# Designing a minibinder against a Novipirellula Hpt domain-containing protein

A phenylalanine stands out on the mostly helical binding site of this target, an Hpt domain-containing protein from Novipirellula. Other hydrophobic side chains lie nearby, with charged and polar residues around them. Every structure, contact and binding outcome described here comes from computational prediction rather than measurement.

Target sequence: MNLFYTVSRRELPMSSITLSSAAGGPTEVAIDQKALLARCSGNLHFAASLLSELELTGEQSVREIAELANSGDHQEVVRAAHGLKGAAAIMAAEPLRAVAAAIEEAGEFETQDTIASLVANLQQEMARCLEFARDFRERVMV

Starting binder, 78 residues: PSEEDLKKAKQLARLIYKFFQNGGSLDFIDEIEDLDASGFDFSELFSQFDEQSENYEADPADLLQQAAEKYAKLISEQ

Predicted complex (target, then binder):
Amino acid sequence: MNLFYTVSRRELPMSSITLSSAAGGPTEVAIDQKALLARCSGNLHFAASLLSELELTGEQSVREIAELANSGDHQEVVRAAHGLKGAAAIMAAEPLRAVAAAIEEAGEFETQDTIASLVANLQQEMARCLEFARDFRERVMV
Amino acid sequence: PSEEDLKKAKQLARLIYKFFQNGGSLDFIDEIEDLDASGFDFSELFSQFDEQSENYEADPADLLQQAAEKYAKLISEQ
């Protein structure tokens, strides 16, 4: 597994030209904490509790989308992506929301290679959100 | 806060999360078995979305604000 942290920079050339239209580039924060807290009226514990729901279900949601995509069930991919897009929106998780929205738009008309690439991006953005959620919970639980 | 108040607070957060995950709808509520066990009535919180569907002007941010206030009351025990 040592190769993953070493090669993180190798993706820059290809992703920089294809992701210019997306709001959720690699340098954007996974979750906008200020926006999240504003939506929660400054209630740190409520925000942490919402993020805990993402911690409990987020990986399952992404796994479900990946499995549906692999089975070619495009209607179910669109439905599941739509739901994750909604959850990401309230969390102020714009990069995650943007990839979920792209999957929702792509599920009817794109190739399996394109959908698989979007699902890989979804997995990466979910992992970033879960890391934020864990770090936020640790700060609030003091 | 009591164990019951903490359970209600967690159920509230779960309900809000699921509501937005389902496109701003309560269609999922019969599928959540654990919710009924709390005995907490969330119908008032969501009533604005059902009654006002044709003239819906309630902002999702208003729902989150109301939920945050209810959450705060539950964990404060006062």
């Amino acid at each position: 597994m040592n190769l993953f942290y070493t090669v993180s920079r190798r993706e820059l050339p290809m992703s920089s030209i294809t992701l210019s239209s997306a709001a959720g580039g690699p340098t954007e924060v996974a979750i906008d904490q200020k926006a999240l807290l504003a939506r929660c009226s400054g209630n740190l514990h409520f925000a942490a509790s919402l993020l805990s729901e993402l911690e409990l279900t987020g990986e399952q949601s992404v796994r479900e989308i990946a499995e549906l995509a692999n089975s070619g069930d495009h209607q179910e991919v669109v439905r599941a992506a739509h739901g994750l897009k909604g959850a990401a929106a309230i969390m102020a998780a714009e990069p995650l929301r943007a990839v979920a929205a792209a999957i929702e738009e792509a599920g009817e008309f794109e190739t399996q290679d394109t959908i698989a690439s979007l699902v890989a991006n979804l997995q990466q953005e979910m992992a970033r959100c879960l890391e934020f959620a864990r770090d936020f919970r640790e700060r609030v639980m003091v | 806060p009591s164990e019951e108040d903490l359970k209600k607070a967690k159920q509230l957060a779960r309900l809000i999360y699921k509501f937005f995950q389902n496109g701003g709808s309560l269609d999922f509520i019969d599928e959540i078995e654990d919710l009924d066990a709390s005995g907490f009535d969330f119908s008032e919180l969501f009533s604005q979305f059902d009654e006002q569907s044709e003239n819906y002007e309630a902002d999702p941010a208003d729902l989150l604000q109301q939920a945050a206030e209810k959450y705060a009351k539950l964990i404060s025990e006062q």

That phenylalanine is target F46. Binder helix 4 lies against it, while helix 1 reaches from target S49 toward I90 and M91. Each round makes substitutions in the baseline, the best binder so far.

Round 1. Y17M, Q21M and A72N replace a tyrosine resting on target E53, L54, A87 and M91, a glutamine against target G83, and an alanine grazing target N43. Introduce them and predicted binding improves, so all three enter the baseline. M17 keeps the tyrosine's partners except A87, M21 settles against target T57, S61, L84 and A87, and N72 hydrogen-bonds to N43. Elsewhere, binder L6 and L12 gain contact with target H45 and F46, respectively, while binder Y71 lets go of H45. Flexible methionines may fit well between the target's helices, though no substitution can be credited alone.

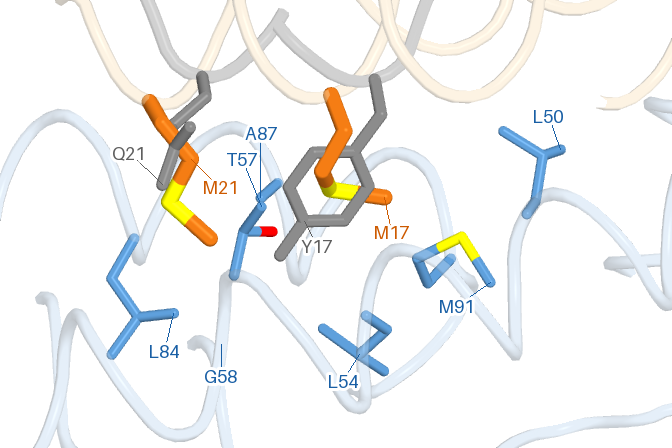
Y17M and Q21M near target L54, T57, L84, A87 and M91, with old side chains gray, new ones orange and target residues blue. Only one of the repeated predictions is pictured each time, with dashes for its possible hydrogen bonds; only those that persist from model to model count as bonds in the text.

Round 2. A61P replaces a helix 4 alanine lying against target R39. The variant seems, in prediction, to bind about as strongly as the baseline and is not kept. Proline preserves the contact, and is perhaps tolerated because it is compact and sits early in the helix.

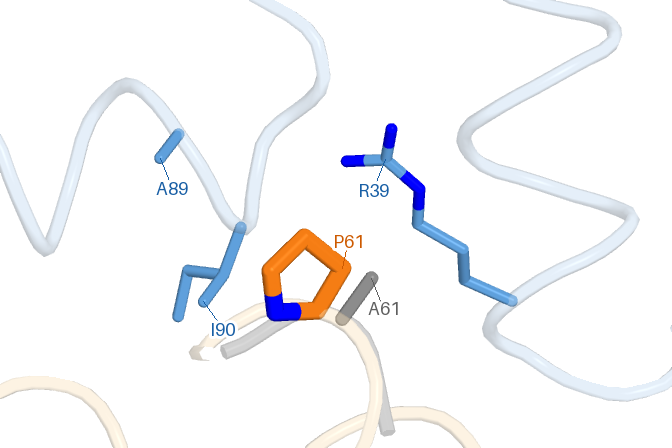
A61P beside target R39, A89 and I90.

Round 3. L12F and M21E alter helix 1, where L12 touches target F46 and M21 meets target T57, S61, L84 and A87. The binder carrying them is predicted to underperform the baseline by a wide margin. It cannot be placed reliably on the target, so its contacts are unknown. Burying a charge near L84 could be costly, as could crowding F46 with another ring.

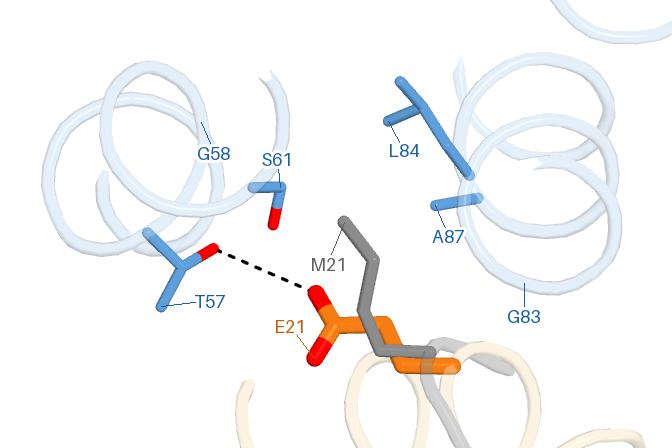
M21E with target T57, S61, L84 and A87.

Round 4. M17I and M21S change the methionines covering target L54, M91, L84 and their neighbors, while A68M enlarges an alanine against target C40 and F46. The computed verdict is detrimental. I17 retains M91 but loses L54, S21 makes only glancing contact, and M68 adds target N43 as binder N72 loses its hydrogen bond there. Serine is probably too short to fill methionine's place, although the other substitutions may contribute.

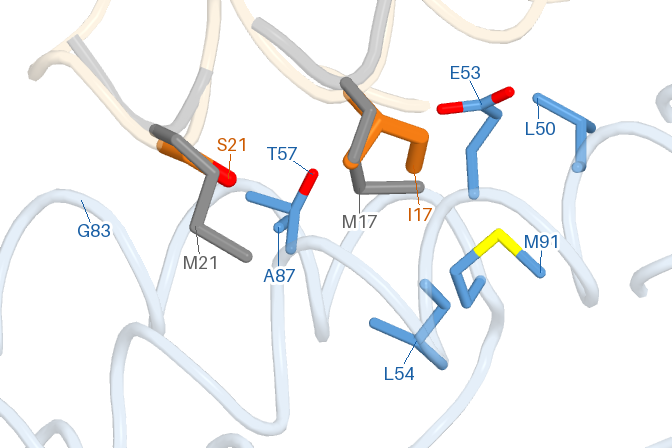
M17I and M21S among target L50, E53, L54, T57, A87 and M91.

Round 5. N22Y, P60A and A61P change, respectively, a residue without a steady partner, one brushing target I90 and one against target R39. The variant is predicted to perform worse than the baseline. Y22 finds no partner, A60 and P61 make only marginal contact, and binder L6, I16 and Q65 lose packing, although binder E57 gains a salt bridge to target K85. Since A61P alone is neutral, the cost likely comes from the other substitutions or the combination.

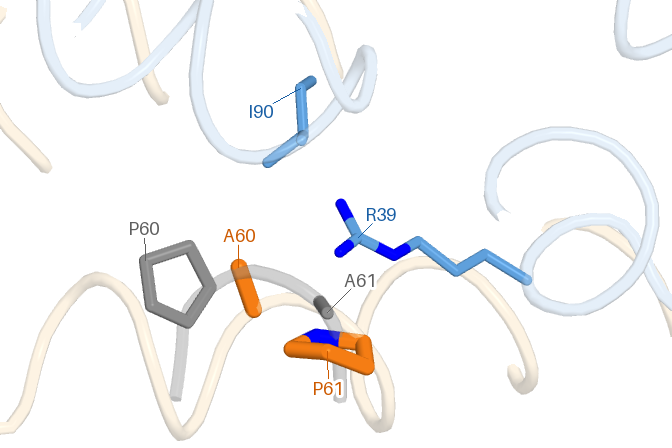
A61P and P60A near target R39 and I90.

Round 6. A9I enlarges a helix 1 alanine that just reaches target F46 and S49. Its modelled binding is on par with that of the baseline, which stays. I9 now rests on F46, but binder Q65 loses its packing against target R39, so gain and loss may cancel.

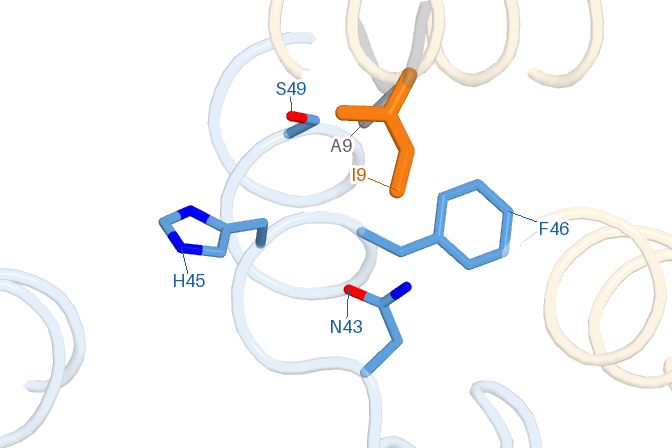
A9I with target N43, H45, F46 and S49.

Round 7. L6M, L12A and F20Y run along helix 1, where L6 meets target H45, L12 meets F46, and F20 covers G86, A87 and I90. Introduce these and you get a steep decline in predicted binding. M6 holds H45, A12 scarcely reaches F46, and Y20 keeps G86 and I90 but loses A87. Uncovering F46 and bringing a hydroxyl to a nonpolar patch are both plausible costs.

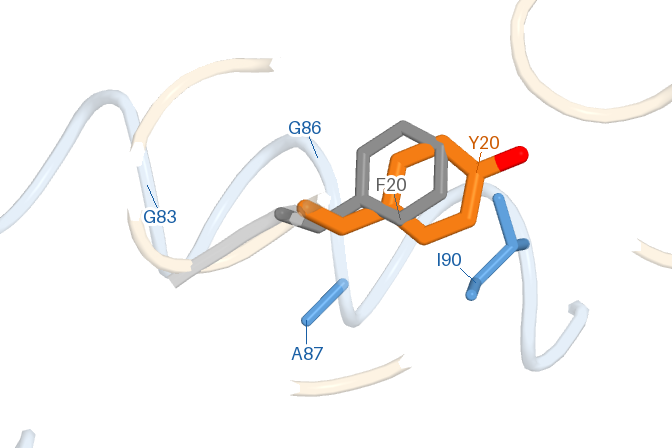
F20Y beside target G83, G86, A87 and I90.

Round 8. A61D and Q65A replace two residues lying against target R39, with Q65 also making a backbone-to-backbone hydrogen bond to it. This variant appears to bind less strongly than the baseline in prediction. D61 forms a salt bridge with R39, but A65 loses the hydrogen bond and nearly all contact, and binder L64 leaves target L50. A surface charge pair may not repay the lost packing.

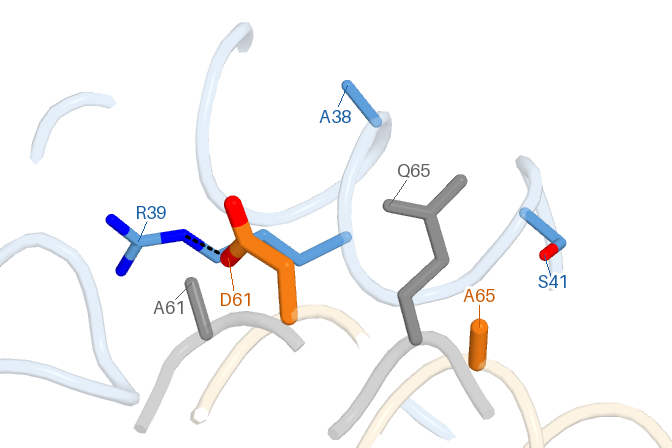
Q65A and A61D near target A38, R39 and S41.

Round 9. I75R puts a charge late in helix 4, where isoleucine only skims target N43. The resulting binder is expected to underperform the baseline. R75 skims N43 too, so the contacts do not explain the decline.

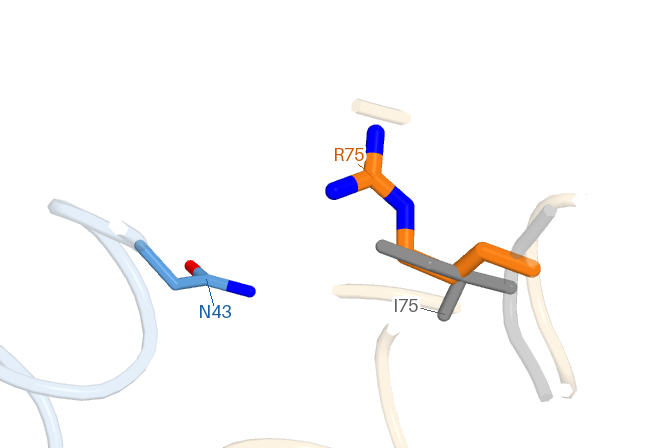
I75R with target N43.

Round 10. L6P, K10A and E69F replace a leucine on target H45, a lysine grazing target S49 and E53, and a glutamate grazing target S41. The prediction judges the set detrimental. P6 loses H45, A10 and F69 remain peripheral, and binder Q65 loses its hydrogen bond to target R39. Proline, which lacks a backbone amide hydrogen, may unsettle helix 1, and removing the lysine may weaken attraction to E53.

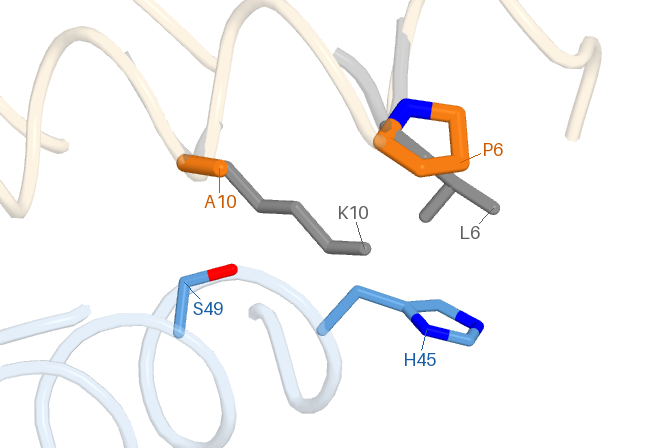
K10A and L6P near target H45 and S49.

Round 11. M17R, F20K and Q65R bring positive charge to the interface, where M17 touches target E53, L54 and M91, F20 covers G86, A87 and I90, and Q65 holds R39. Against the target, the variant is predicted to perform far worse than the baseline. No dependable bound arrangement emerges. Charges probably suit the hydrophobic surface poorly, and R65 may repel R39.

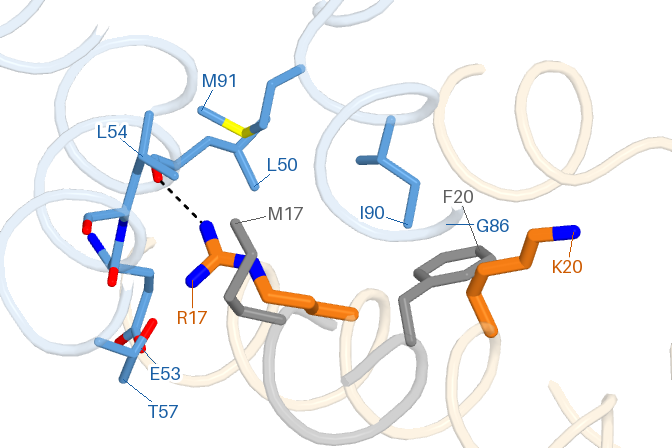
M17R and F20K with target E53, L54, G86, I90 and M91.

Round 12. K10F replaces the lysine at the fringe of target S49 and E53. Computed binding is weaker than that of the baseline. F10 lies against S49, but binder M17 loses target L54, and binder Q65 loses both packing and hydrogen bonding to target R39. The ring may gain its local contact by shifting the binder out of better ones.

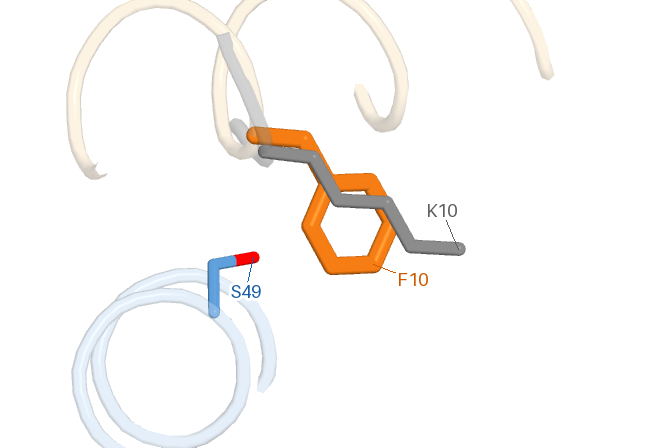
K10F beside target S49.

Round 13. K10A, A68P and I75L change that same lysine, the alanine against target C40 and F46, and the isoleucine skimming target N43. Make these substitutions and predicted binding falls sharply. A10 and L75 stay marginal, while P68 has no steady contact and binder Q65 releases target R39, despite some new packing elsewhere. A proline in the middle of helix 4 is the likeliest cause, since it can bend the helix just where it crosses F46.

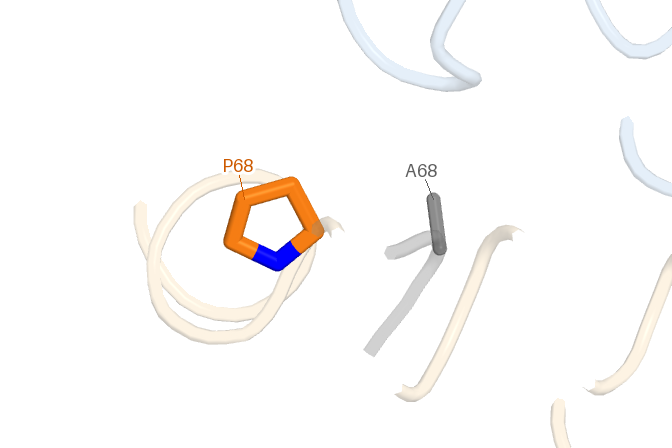
A68P with the old binder laid onto the new pose and no target residue close enough to draw.

Round 14. I32L, in helix 2, and D62K change residues with no steady target partner, while N72A replaces the asparagine hydrogen-bonded to target N43. The variant seems to bind about as strongly as the baseline in prediction and is not adopted. None of the new residues makes steady contact. The hydrogen bond therefore looks dispensable, unless the other substitutions compensate for it.

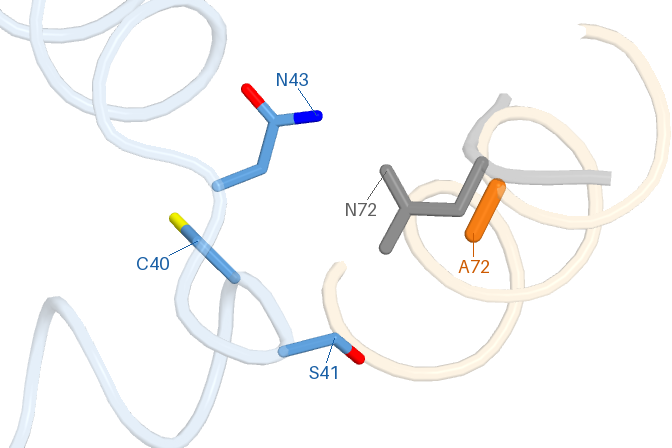
N72A near target C40, S41 and N43.

Round 15. A61F places a large ring where alanine meets target R39. This binder is predicted to underperform the baseline. F61 keeps R39 and adds target I90, so the contacts alone do not account for the result. Given that proline is tolerated here, bulk may be the difficulty.

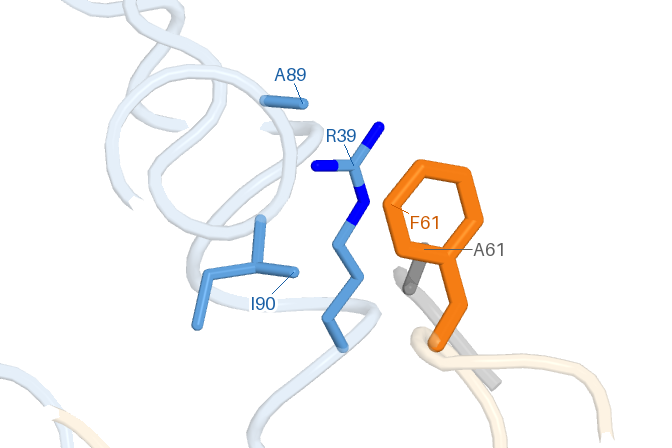
A61F beside target R39, A89 and I90.

Round 16. P60S replaces a helix 4 proline that lightly brushes target I90. The computed verdict is beneficial, and S60 joins the baseline. Serine itself still only brushes I90, but binder Y56 now meets target G86, and binder E57 meets target A89 and R97. The benefit looks indirect, perhaps from letting the start of helix 4 settle closer. P60A also removes this proline in round 5, but there a new one arrives next door.

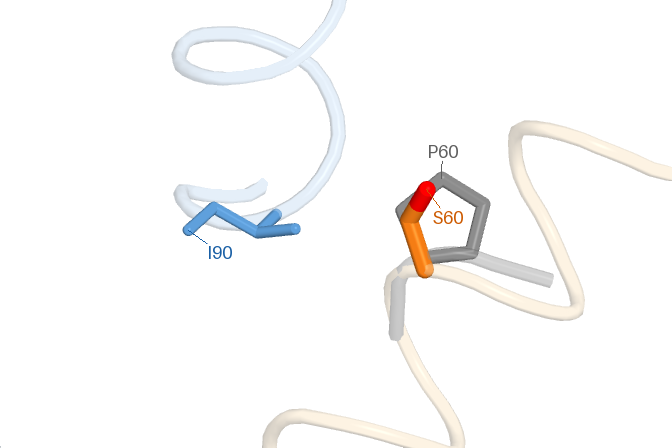
P60S with target I90.

Round 17. A67I and Y71F make helix 4 more hydrophobic, replacing an alanine with no steady target contact and a tyrosine grazing target N43. The variant is predicted to perform better than the baseline, and both substitutions are carried forward. Neither new side chain gains a target partner, while binder E57 picks up target K85 and binder Y56 loses target G86. Better packing within the binder is possible, but the contacts give no clear explanation.

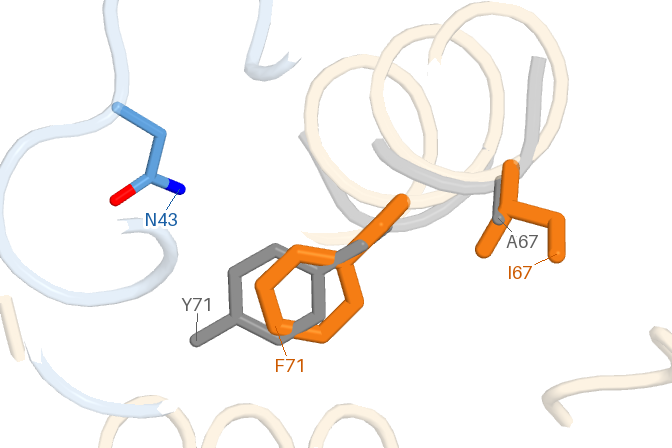
Y71F and A67I with target N43.

Round 18. F20L shrinks the side chain on target I90, and L64D puts a charge in place of a leucine nestled among target R39, F46, L50 and I90. Predicted binding is far weaker than that of the baseline. The binder has no trustworthy placement. Burying aspartate among hydrophobic residues is probably the larger cost, though F20L is not tested alone.

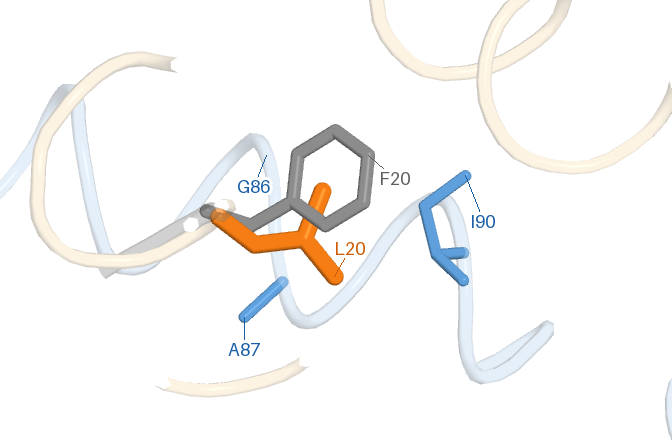
F20L near target G86, A87 and I90.

The best design overall comes from round 17 and carries Y17M, Q21M, P60S, A67I, Y71F and A72N. It is predicted to bind far better than the starting binder, with a confidently modelled interface.

Final binder: PSEEDLKKAKQLARLIMKFFMNGGSLDFIDEIEDLDASGFDFSELFSQFDEQSENYEADSADLLQQIAEKFNKLISEQ

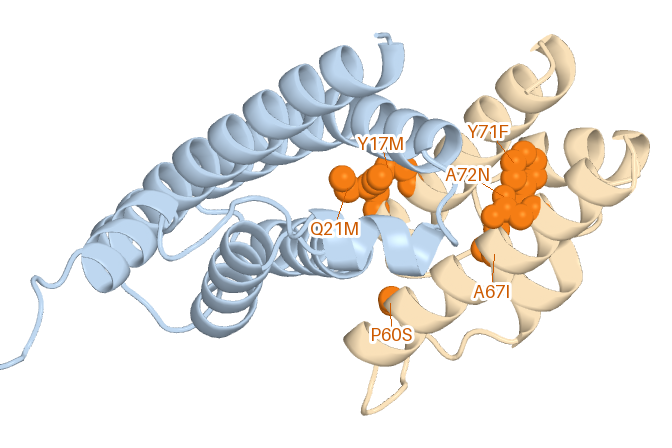
The whole final complex, with the target pale blue, the binder pale orange and side chains that differ from the start as orange spheres.

The predictions favor a binder that covers the target's hydrophobic surface with two helices. Binder L12, I16, L64 and a small A68 surround target F46, while binder F20 and L64 cover target I90. Long, flexible, nonpolar side chains appear to suit binder positions 17 and 21, where methionines reach target L54, M91, L84 and A87. Most of these preferences are inferred from grouped substitutions.

Polar contacts belong at the rim. In the final model, binder E57 forms salt bridges with target K85 and R97, binder Q65 rests on target R39, and binder N72 hydrogen-bonds to target N43 and the backbone of S41, though it may be optional. Within the binder, the predictions also favor serine over proline at 60, a compact residue at 61, the pairing of I67 with F71, and keeping K10 and I75. They argue against charge at binder positions 17, 20, 21 and 64, phenylalanine at 10 or 61, and proline where helix 4 crosses target F46.